# Substitutions in a minibinder against signal peptidase I

A lone tryptophan sits among the strands and arginine-rich loops of the site studied here, on signal peptidase I from *Sphingomonas glacialis*. Enzymes of this family cut signal peptides from exported proteins.

The target sequence, which may be one domain of the protein, is: MALSHGARIGRTFYIPSQSMLPTLEVNDRLAPLRFRATELRRGVVVVFKTQGEIRAARIAAIGGDTIEMQNGVVAINGKVADQRLVGIGPSFDGTASRMLEESFPGEQGSHRILDIEPGLFDSVAAVRVDAGKLFLLGDNRDRAADSRVSLQEMGVEQVRVGDVLGIVDSVYWSPTRSKIGRPIDDWDQRGVQ

The starting design, a 63-residue minibinder, is: MDDENGYSIKPGGLAIMTDEEEIELFKDVIDLAEKALKDGNDEKFIEYAKTIIRVYKEYLEKQ

This is the structural model for those sequences.
Amino acid sequence: MALSHGARIGRTFYIPSQSMLPTLEVNDRLAPLRFRATELRRGVVVVFKTQGEIRAARIAAIGGDTIEMQNGVVAINGKVADQRLVGIGPSFDGTASRMLEESFPGEQGSHRILDIEPGLFDSVAAVRVDAGKLFLLGDNRDRAADSRVSLQEMGVEQVRVGDVLGIVDSVYWSPTRSKIGRPIDDWDQRGVQ
Amino acid sequence: MDDENGYSIKPGGLAIMTDEEEIELFKDVIDLAEKALKDGNDEKFIEYAKTIIRVYKEYLEKQ
């Protein structure tokens, strides 16, 4: 197997894009945790391989789930995710984003996402997640090419559990100094007002 | 493919840091830990120390 051959892929990464705002910002540095498959639950952020690249995204649905979206609101197995407005996020092309606190059904805790504008990816027809696969979403919902997007359009579709490289629990360095070493979804302790 | 400032469908893979870049940022976190220790900020010191330990363990595994 390729993983046992001794050629080491580095396990530290930096973020080059805005797809995981507000959770991960450009130049955040990651050292993802090793994990057991049972730790890949809804709401967990992962680093994973896809088409010769390595990306980060949040697990929205796991194998056997049915996931859909209507007007930016996720529903899993017929249960609607909680969302509430918590503030104004950064601007994109002159449009201020809305920062929402979201919790998937069964998620322990919550996470934040950005909503910028109505778009094609705000509504996603119900799809069943294959056994052994994950449906992933970027936290910057209108700026992420994630499981909602085909591989040909530079999305990821459903991702195999075997392609997950690690869990992102914190960043080890960030341009936003208050984030260093803090849980990525602990907004009260990140020092962000 | 649209490339005028890269919003929406633009892909972005994570990048692997060079050893030099990683060492410089690692030193920055050590400096933060030392300042937290001098300031008596035990909570921040513990956070930075945990971070340092985890990154150093990944560095050792790359050797």
């Amino acid at each position: 197997m390729a993983l046992s051959h001794g050629a080491r892929i580095g396990r530290t990464f930096y973020i080059p894009s805005q797809s995981m705002l507000p959770t991960l910002e450009v130049n955040d540095r990651l050292a993802p945790l090793r994990f057991r498959a049972t730790e890949l639950r809804r709401g967990v952020v992962v680093v994973f391989k896809t088409q010769g690249e390595i990306r980060a995204a949040r697990i929205a649905a796991i194998g056997g789930d049915t996931i859909e979206m209507q007007n930016g609101v996720v529903a899993i197995n017929g249960k609607v995710a909680d969302q509430r407005l918590v503030g104004i996020g950064p601007s994109f092309d002159g449009t201020a984003s809305r920062m929402l606190e979201e919790s998937f059904p069964g998620e322990q805790g919550s996470h934040r996402i950005l909503d910028i504008e109505p778009g094609l990816f705000d509504s996603v027809a119900a799809v069943r997640v294959d056994a052994g696969k994950l449906f992933l979403l970027g936290d910057n919902r209108d700026r992420a090419a994630d499981s909602r997007v085909s591989l040909q359009e530079m999305g990821v579709e459903q991702v195999r559990v075997g392609d997950v490289l690690g869990i992102v629990d914190s960043v080890y360095w960030s341009p936003t100094r208050s984030k260093i070493g803090r849980p990525i979804d602990d907004w009260d302790q990140r020092g962000v007002q | 493919m649209d490339d005028e400032n890269g919003y929406s469908i633009k892909p972005g893979g994570l990048a692997i840091m060079t050893d030099e870049e990683e060492i410089e940022l690692f030193k920055d976190v050590i400096d933060l830990a030392e300042k937290a220790l001098k300031d008596g900020n035990d909570e921040k010191f513990i956070e930075y120390a945990k971070t340092i330990i985890r990154v150093y363990k990944e560095y050792l595994e790359k050797q």

All structures and binding changes here are computational predictions, not observations. Each trial alters the reference, meaning the best design so far, and is compared with it.

## Trial 1: G13I+L14R+R54L

Q: What is the predicted binding consequence of G13I+L14R+R54L?

A: Decline. The binder's loop loses a flexible glycine and trades a hydrophobic leucine for a charge, while helix 2 loses an arginine. Neither this variant nor the starting design can be placed reliably on the target, so contacts cannot explain the drop.

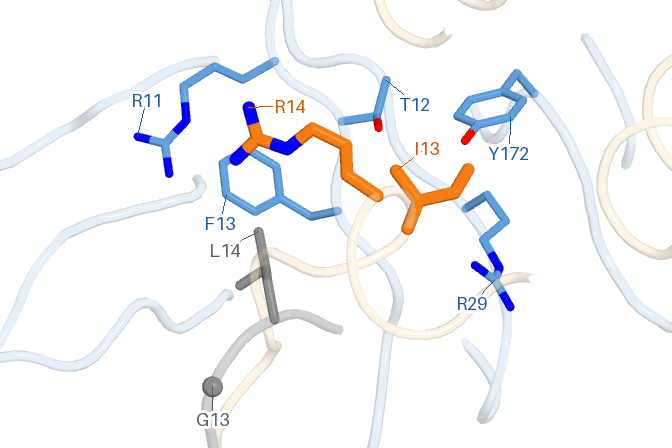
Binder substitutions G13I and L14R, old side chains gray (overlaid on the new pose) and new ones orange, with target R11, T12, F13, R29 and Y172 in blue. Here and below, any dashes link polar atoms that lie close in one sampled model; some don't hold up in repeat predictions, and the text doesn't count them.

## Trial 2: E58A

Q: Say whether E58A raises predicted binding.

A: It doesn't; binding is about flat. Removing this acidic side chain from helix 2 leaves the binder's placement uncertain, and the starting design remains the reference.

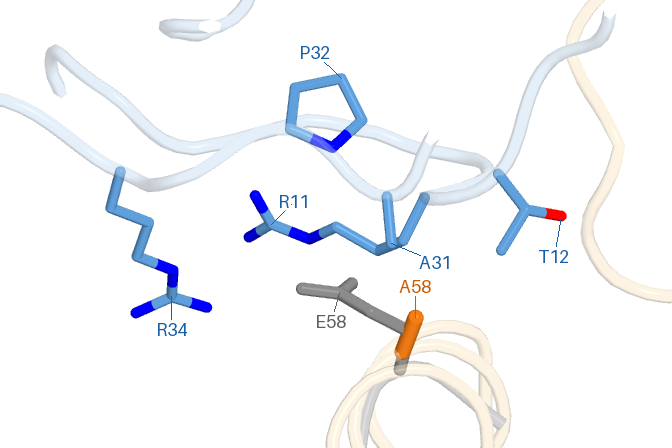
E58A with target R11, T12, A31, P32 and R34.

## Trial 3: G13P+L14F

Q: I only have budget for variants predicted to improve binding. Does G13P+L14F qualify?

A: It doesn't; predicted binding goes down. Proline restricts the loop's backbone, and phenylalanine is bulkier than leucine. Either could be unwelcome, but there is no dependable pose to check.

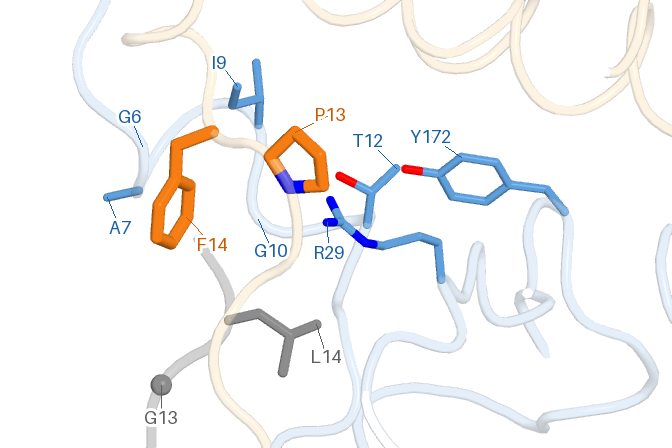
G13P and L14F, with the old binder overlaid on the new pose, near target I9, G10, T12, R29 and Y172.

## Trial 4: K44P+E47S

Q: Is K44P+E47S a predicted gain in affinity?

A: No, computed affinity is essentially unchanged. Helix 2 loses charged side chains and gains a proline, which usually disturbs helices. With the placement unresolved, this tie says little about either position.

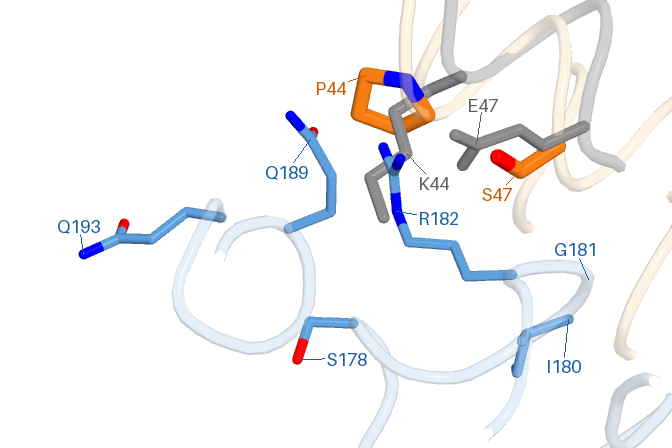
K44P and E47S with target S178, I180, G181 and R182.

## Trial 5: E47F+K62F

Q: Does E47F+K62F give better modelled affinity than the reference has?

A: No, about equal. Aromatic rings replace charges on helix 2, but the extra hydrophobic surface does not settle the binder into a clear position.

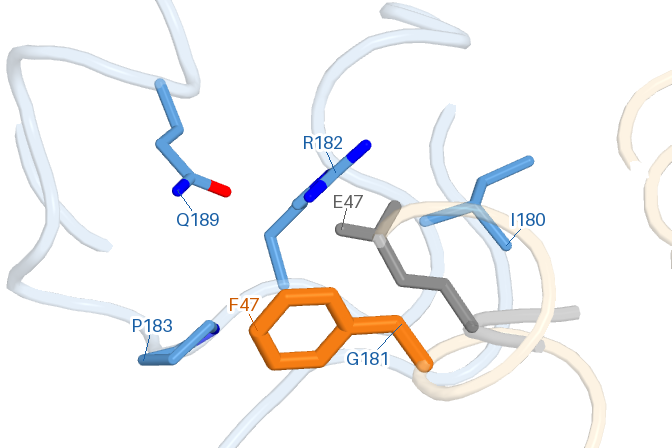
E47F with target I180, G181, R182, P183 and Q189.

## Trial 6: L14R+E22G+K44A

Q: Describe the computed effect of L14R+E22G+K44A on binding.

A: Decline. The substitutions span the loop and both helices, and the pose stays uncertain. Every losing variant so far replaces binder L14, which suggests that it matters, though it never changes alone. The starting design is still the reference.

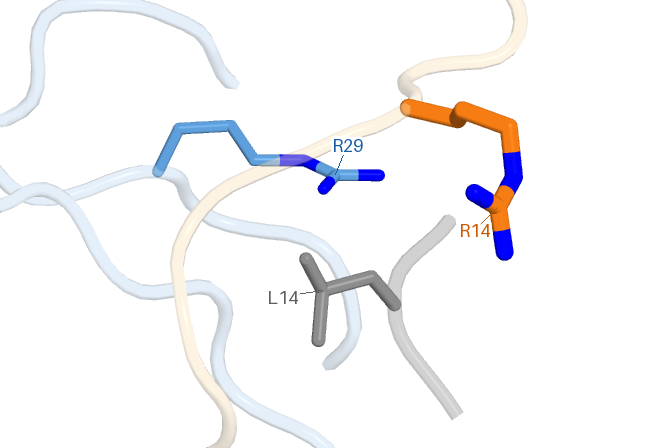
L14R, with the old binder overlaid on the new pose, near target R29.

## Trial 7: T51G

Q: Say whether T51G raises modelled binding.

A: It does, and this variant becomes the reference. The binder now takes a credible pose, with G51 of helix 2 just grazing target Y172. Glycine offers no side chain and generally destabilizes helices, so the likely benefit is room: removing the branched threonine may let the helix approach the tyrosine.

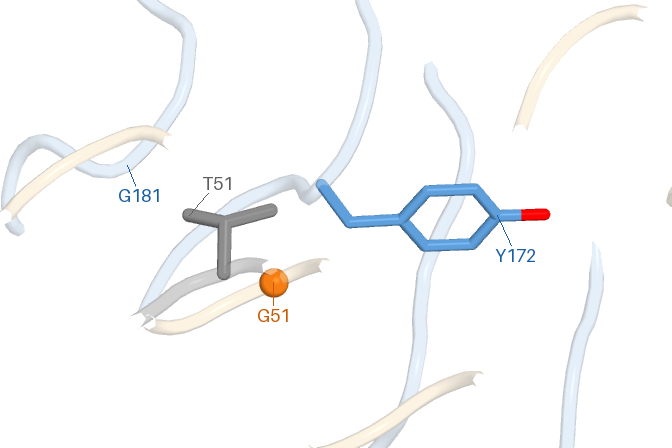
T51G with target Y172 and G181.

## Trial 8: I9V+A15V+K62R

Q: Does I9V+A15V+K62R earn a place in a budget reserved for predicted improvements?

A: It does; computed binding goes up, and all three substitutions carry forward. In the binder's loop, V9 rests against target F121 and A145, as I9 does in the previous reference. V15 keeps alanine's contact with target Y14, adds a backbone hydrogen bond to it and reaches target P16. Valine favors extended backbones, which may suit pairing with this strand. On helix 2, position 62 moves from target R8 to R11, still beside a like charge, and hydrogen bonds to the backbone of target G10.

The pose also shifts. Binder L14 gains target A56, and binder I16 gains target R11 and F13. Binder R54 loses its bond to target A31, and binder E58 loses target R11 and R34. No single substitution can take the credit.

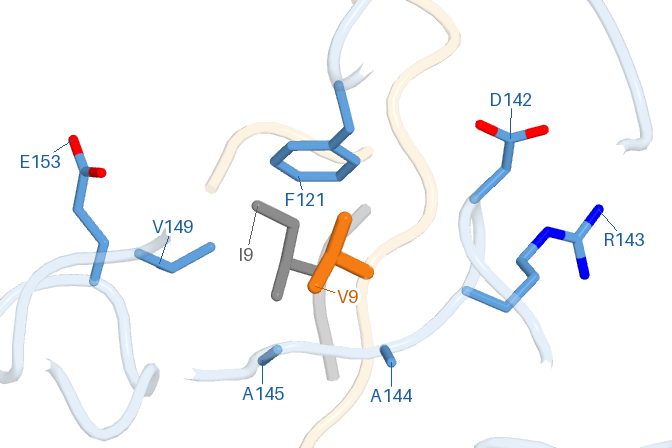
I9V with target F121, D142, R143, A144 and A145.

## Trial 9: V9I+V15A

Q: Is V9I+V15A expected to be a gain-of-affinity change?

A: No, it reduces predicted affinity, so both valines stay. I9 loses target F121 and A145 and only brushes R143. A15 retains the backbone bond to target Y14 but no longer reaches P16. A new contact between binder V29 and target Y172 apparently does not compensate. Because R62 remains, this reversal supports the valines as a pair without separating them.

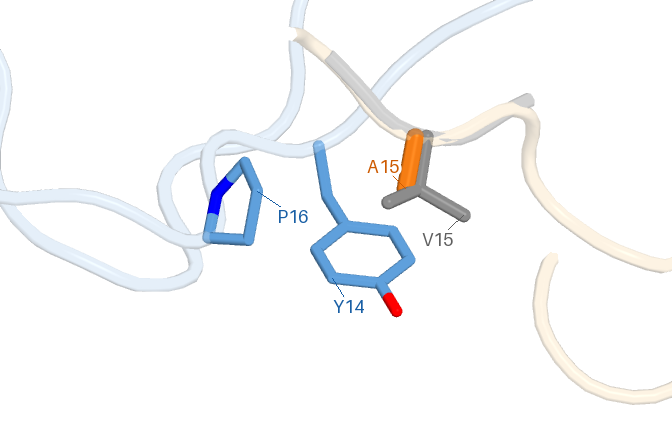
V15A with target Y14 and P16.

## Trial 10: L14Q+M17A

Q: Does L14Q+M17A give better predicted affinity than the reference has?

A: No, far poorer, and the binder loses its well-defined pose. In the reference, loop residue L14 nestles among target F13, I15, L30, V47, I54, R55 and A56, and bonds backbone to backbone with I54. Binder M17 makes a similar bond with target T12 and lies against T12, F13, Y14 and R29. Polar glutamine probably suits the largely hydrophobic pocket badly, while alanine lacks methionine's reach. Both may contribute, and neither is kept.

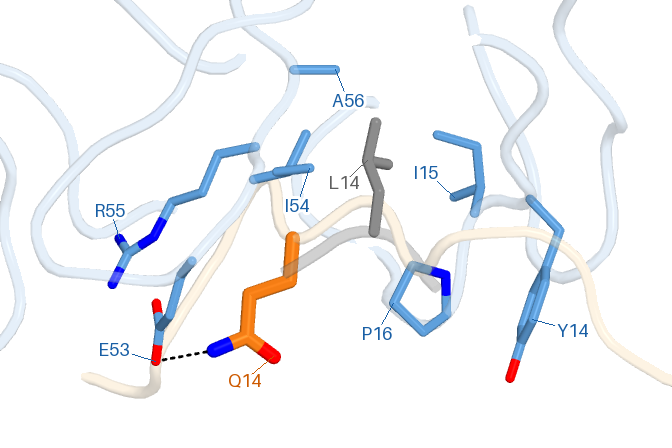
L14Q with target Y14, I15, I54, R55 and A56.

## Trial 11: I16M+K50S+E61S

Q: What verdict describes the modelled binding consequence of I16M+K50S+E61S?

A: Decline. In the loop, M16 touches target R11 and F13 just as isoleucine does. On helix 2, S50 gives up lysine's packing and hydrogen bond with the backbone of target G181, and S61 turns a salt bridge with target R34 into a hydrogen bond. Binder R54 also switches its bond from target S170 to the backbone of A31. The short serines seem the likelier cause, though neither is tested alone. The reference stands.

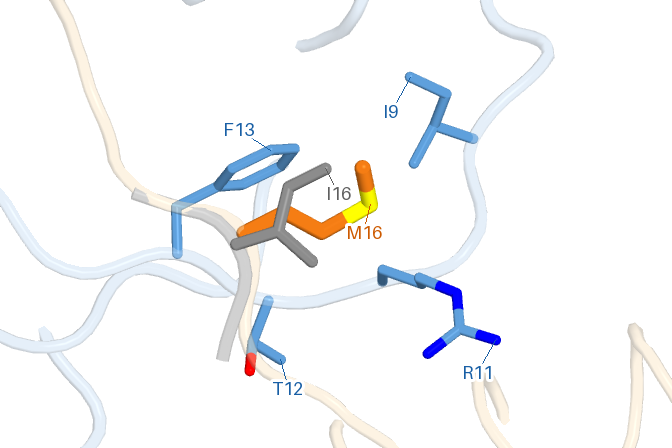
I16M with target I9, R11, T12 and F13.

## Trial 12: L25M+R62L

Q: Say whether L25M+R62L raises computed binding.

A: It doesn't; it lowers it sharply, and the pair is dropped. On helix 1, M25 keeps leucine's contacts with target R29 and W173. L62, however, loses arginine's hydrogen bond to the backbone of target G10 and its contact with R11, and barely reaches G10. Packing also disappears between binder K50 and target G181, and between binder E58 and target G10. This suggests that helix 2 loosens, although a cost from methionine cannot be excluded.

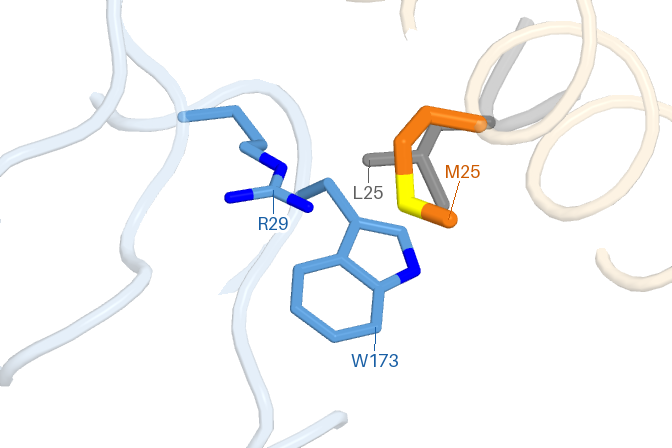
L25M with target R29 and W173.

## Trial 13: S8K+K57E

Q: I can only afford variants expected to bind better. Does S8K+K57E qualify?

A: It qualifies; predicted binding goes up, making this the reference. In the loop, S8 only skims target D142 and R143, and K8 has no lasting partner. On helix 2, the unengaged K57 becomes a glutamate that packs against target R8 and forms a salt bridge with it. Binder E58 also gains a salt bridge to that arginine, and binder E61 meets target G10. Better charge matching with this basic loop is a plausible explanation, but K57E is not tested separately.

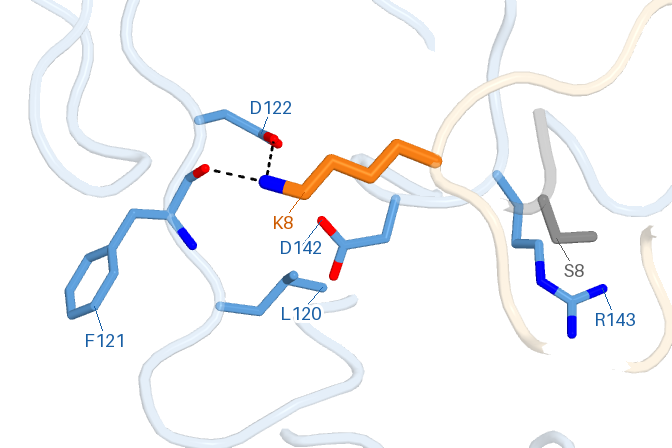
S8K, with the old binder overlaid on the new pose, near target F121, D122, D142 and R143.

## Trial 14: E43K

Q: Is E43K a predicted gain-of-affinity substitution?

A: No, modelled affinity is about unchanged, so E43 stays. Reversing this helix 2 charge trades a salt bridge with target R182 for a hydrogen bond to target Q189, while binder K44 gains a bond to the backbone of target I180. The gains may offset the loss.

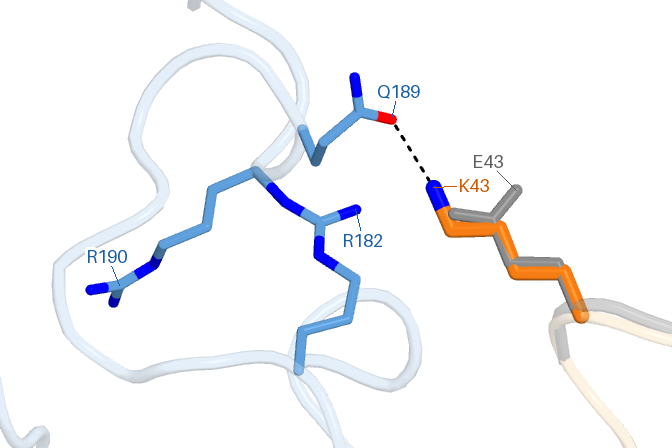
E43K with target R182, Q189 and R190.

## Trial 15: K10R+L25V

Q: Does K10R+L25V give better computed affinity than the reference has?

A: Yes, better, and both substitutions are kept. Loop position 10 has no persistent target contact as either lysine or arginine. On helix 1, V25 retains target R29 and W173 and adds Y172. The compact valine may fit this aromatic patch more closely, though an indirect effect of K10R remains possible.

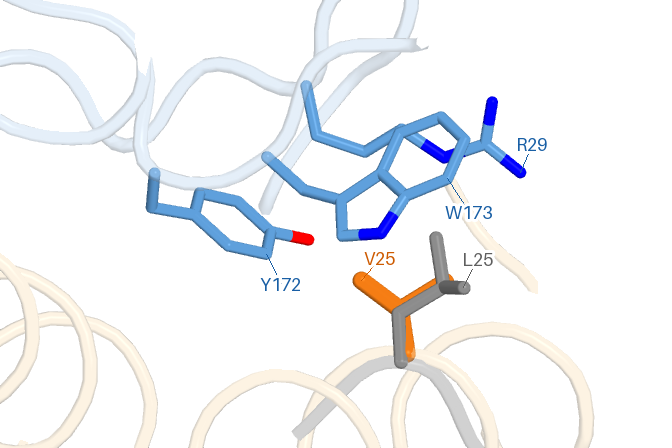
L25V with target R29, Y172 and W173.

## Trial 16: D2I+L60K

Q: Give the predicted binding consequence of D2I+L60K.

A: None. Neither loop position 2 nor helix 2 position 60 engages the target consistently, before or after. Binder D19 gains a salt bridge with target R11, and binder R62 packs against the same residue, yet these contacts bring no clear benefit. The reference stands.

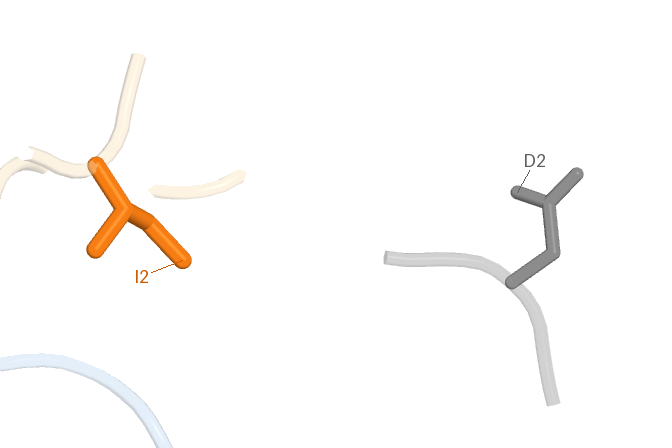
D2I, with the old binder overlaid on the new pose and no target residue close enough to draw.

## The resulting design

The best design is the one from trial 15, carrying S8K+I9V+K10R+A15V+L25V+T51G+K57E+K62R. It has a confidently modelled interface and is predicted to bind far better than the starting design.

Its sequence is: MDDENGYKVRPGGLVIMTDEEEIEVFKDVIDLAEKALKDGNDEKFIEYAKGIIRVYEEYLERQ

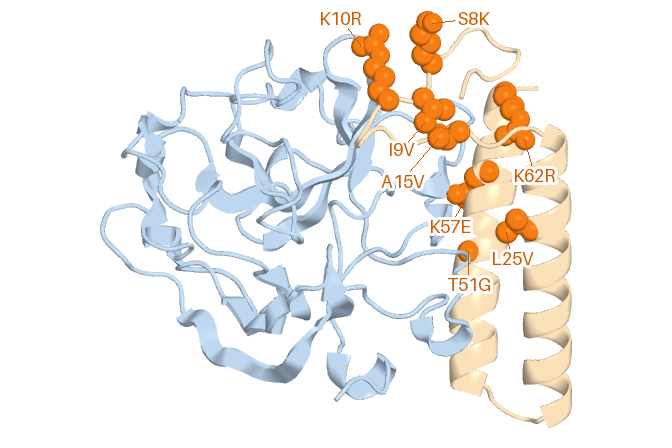
The whole final complex, with the target pale blue, the binder pale orange and the side chains that differ from the start as orange spheres.

## What this target wants from a binder

The predictions favor a hydrophobic binder loop at positions 14 to 17 that pairs its backbone with target T12, Y14 and I54. Leucine at 14 fills the pocket, valine at 15 reaches target P16, and isoleucine at 16 and methionine at 17 cover target F13.

Around target Y172 and W173, they favor compact binder residues: glycine at 51, the only substitution to help by itself, and probably valine at 25. Near target R8 to R11, they favor glutamates at binder positions 57, 58 and 61, with arginine at 62 bonding to the backbone of target G10. Binder K50 similarly reaches the backbone of target G181, whereas the salt bridge from binder E43 appears replaceable.

The predictions argue against polar or aromatic replacements at binder position 14, shortening 17, 50 or 61, and leucine at 62. Each of these warnings comes from combined substitutions, so the blame on any one position is an inference.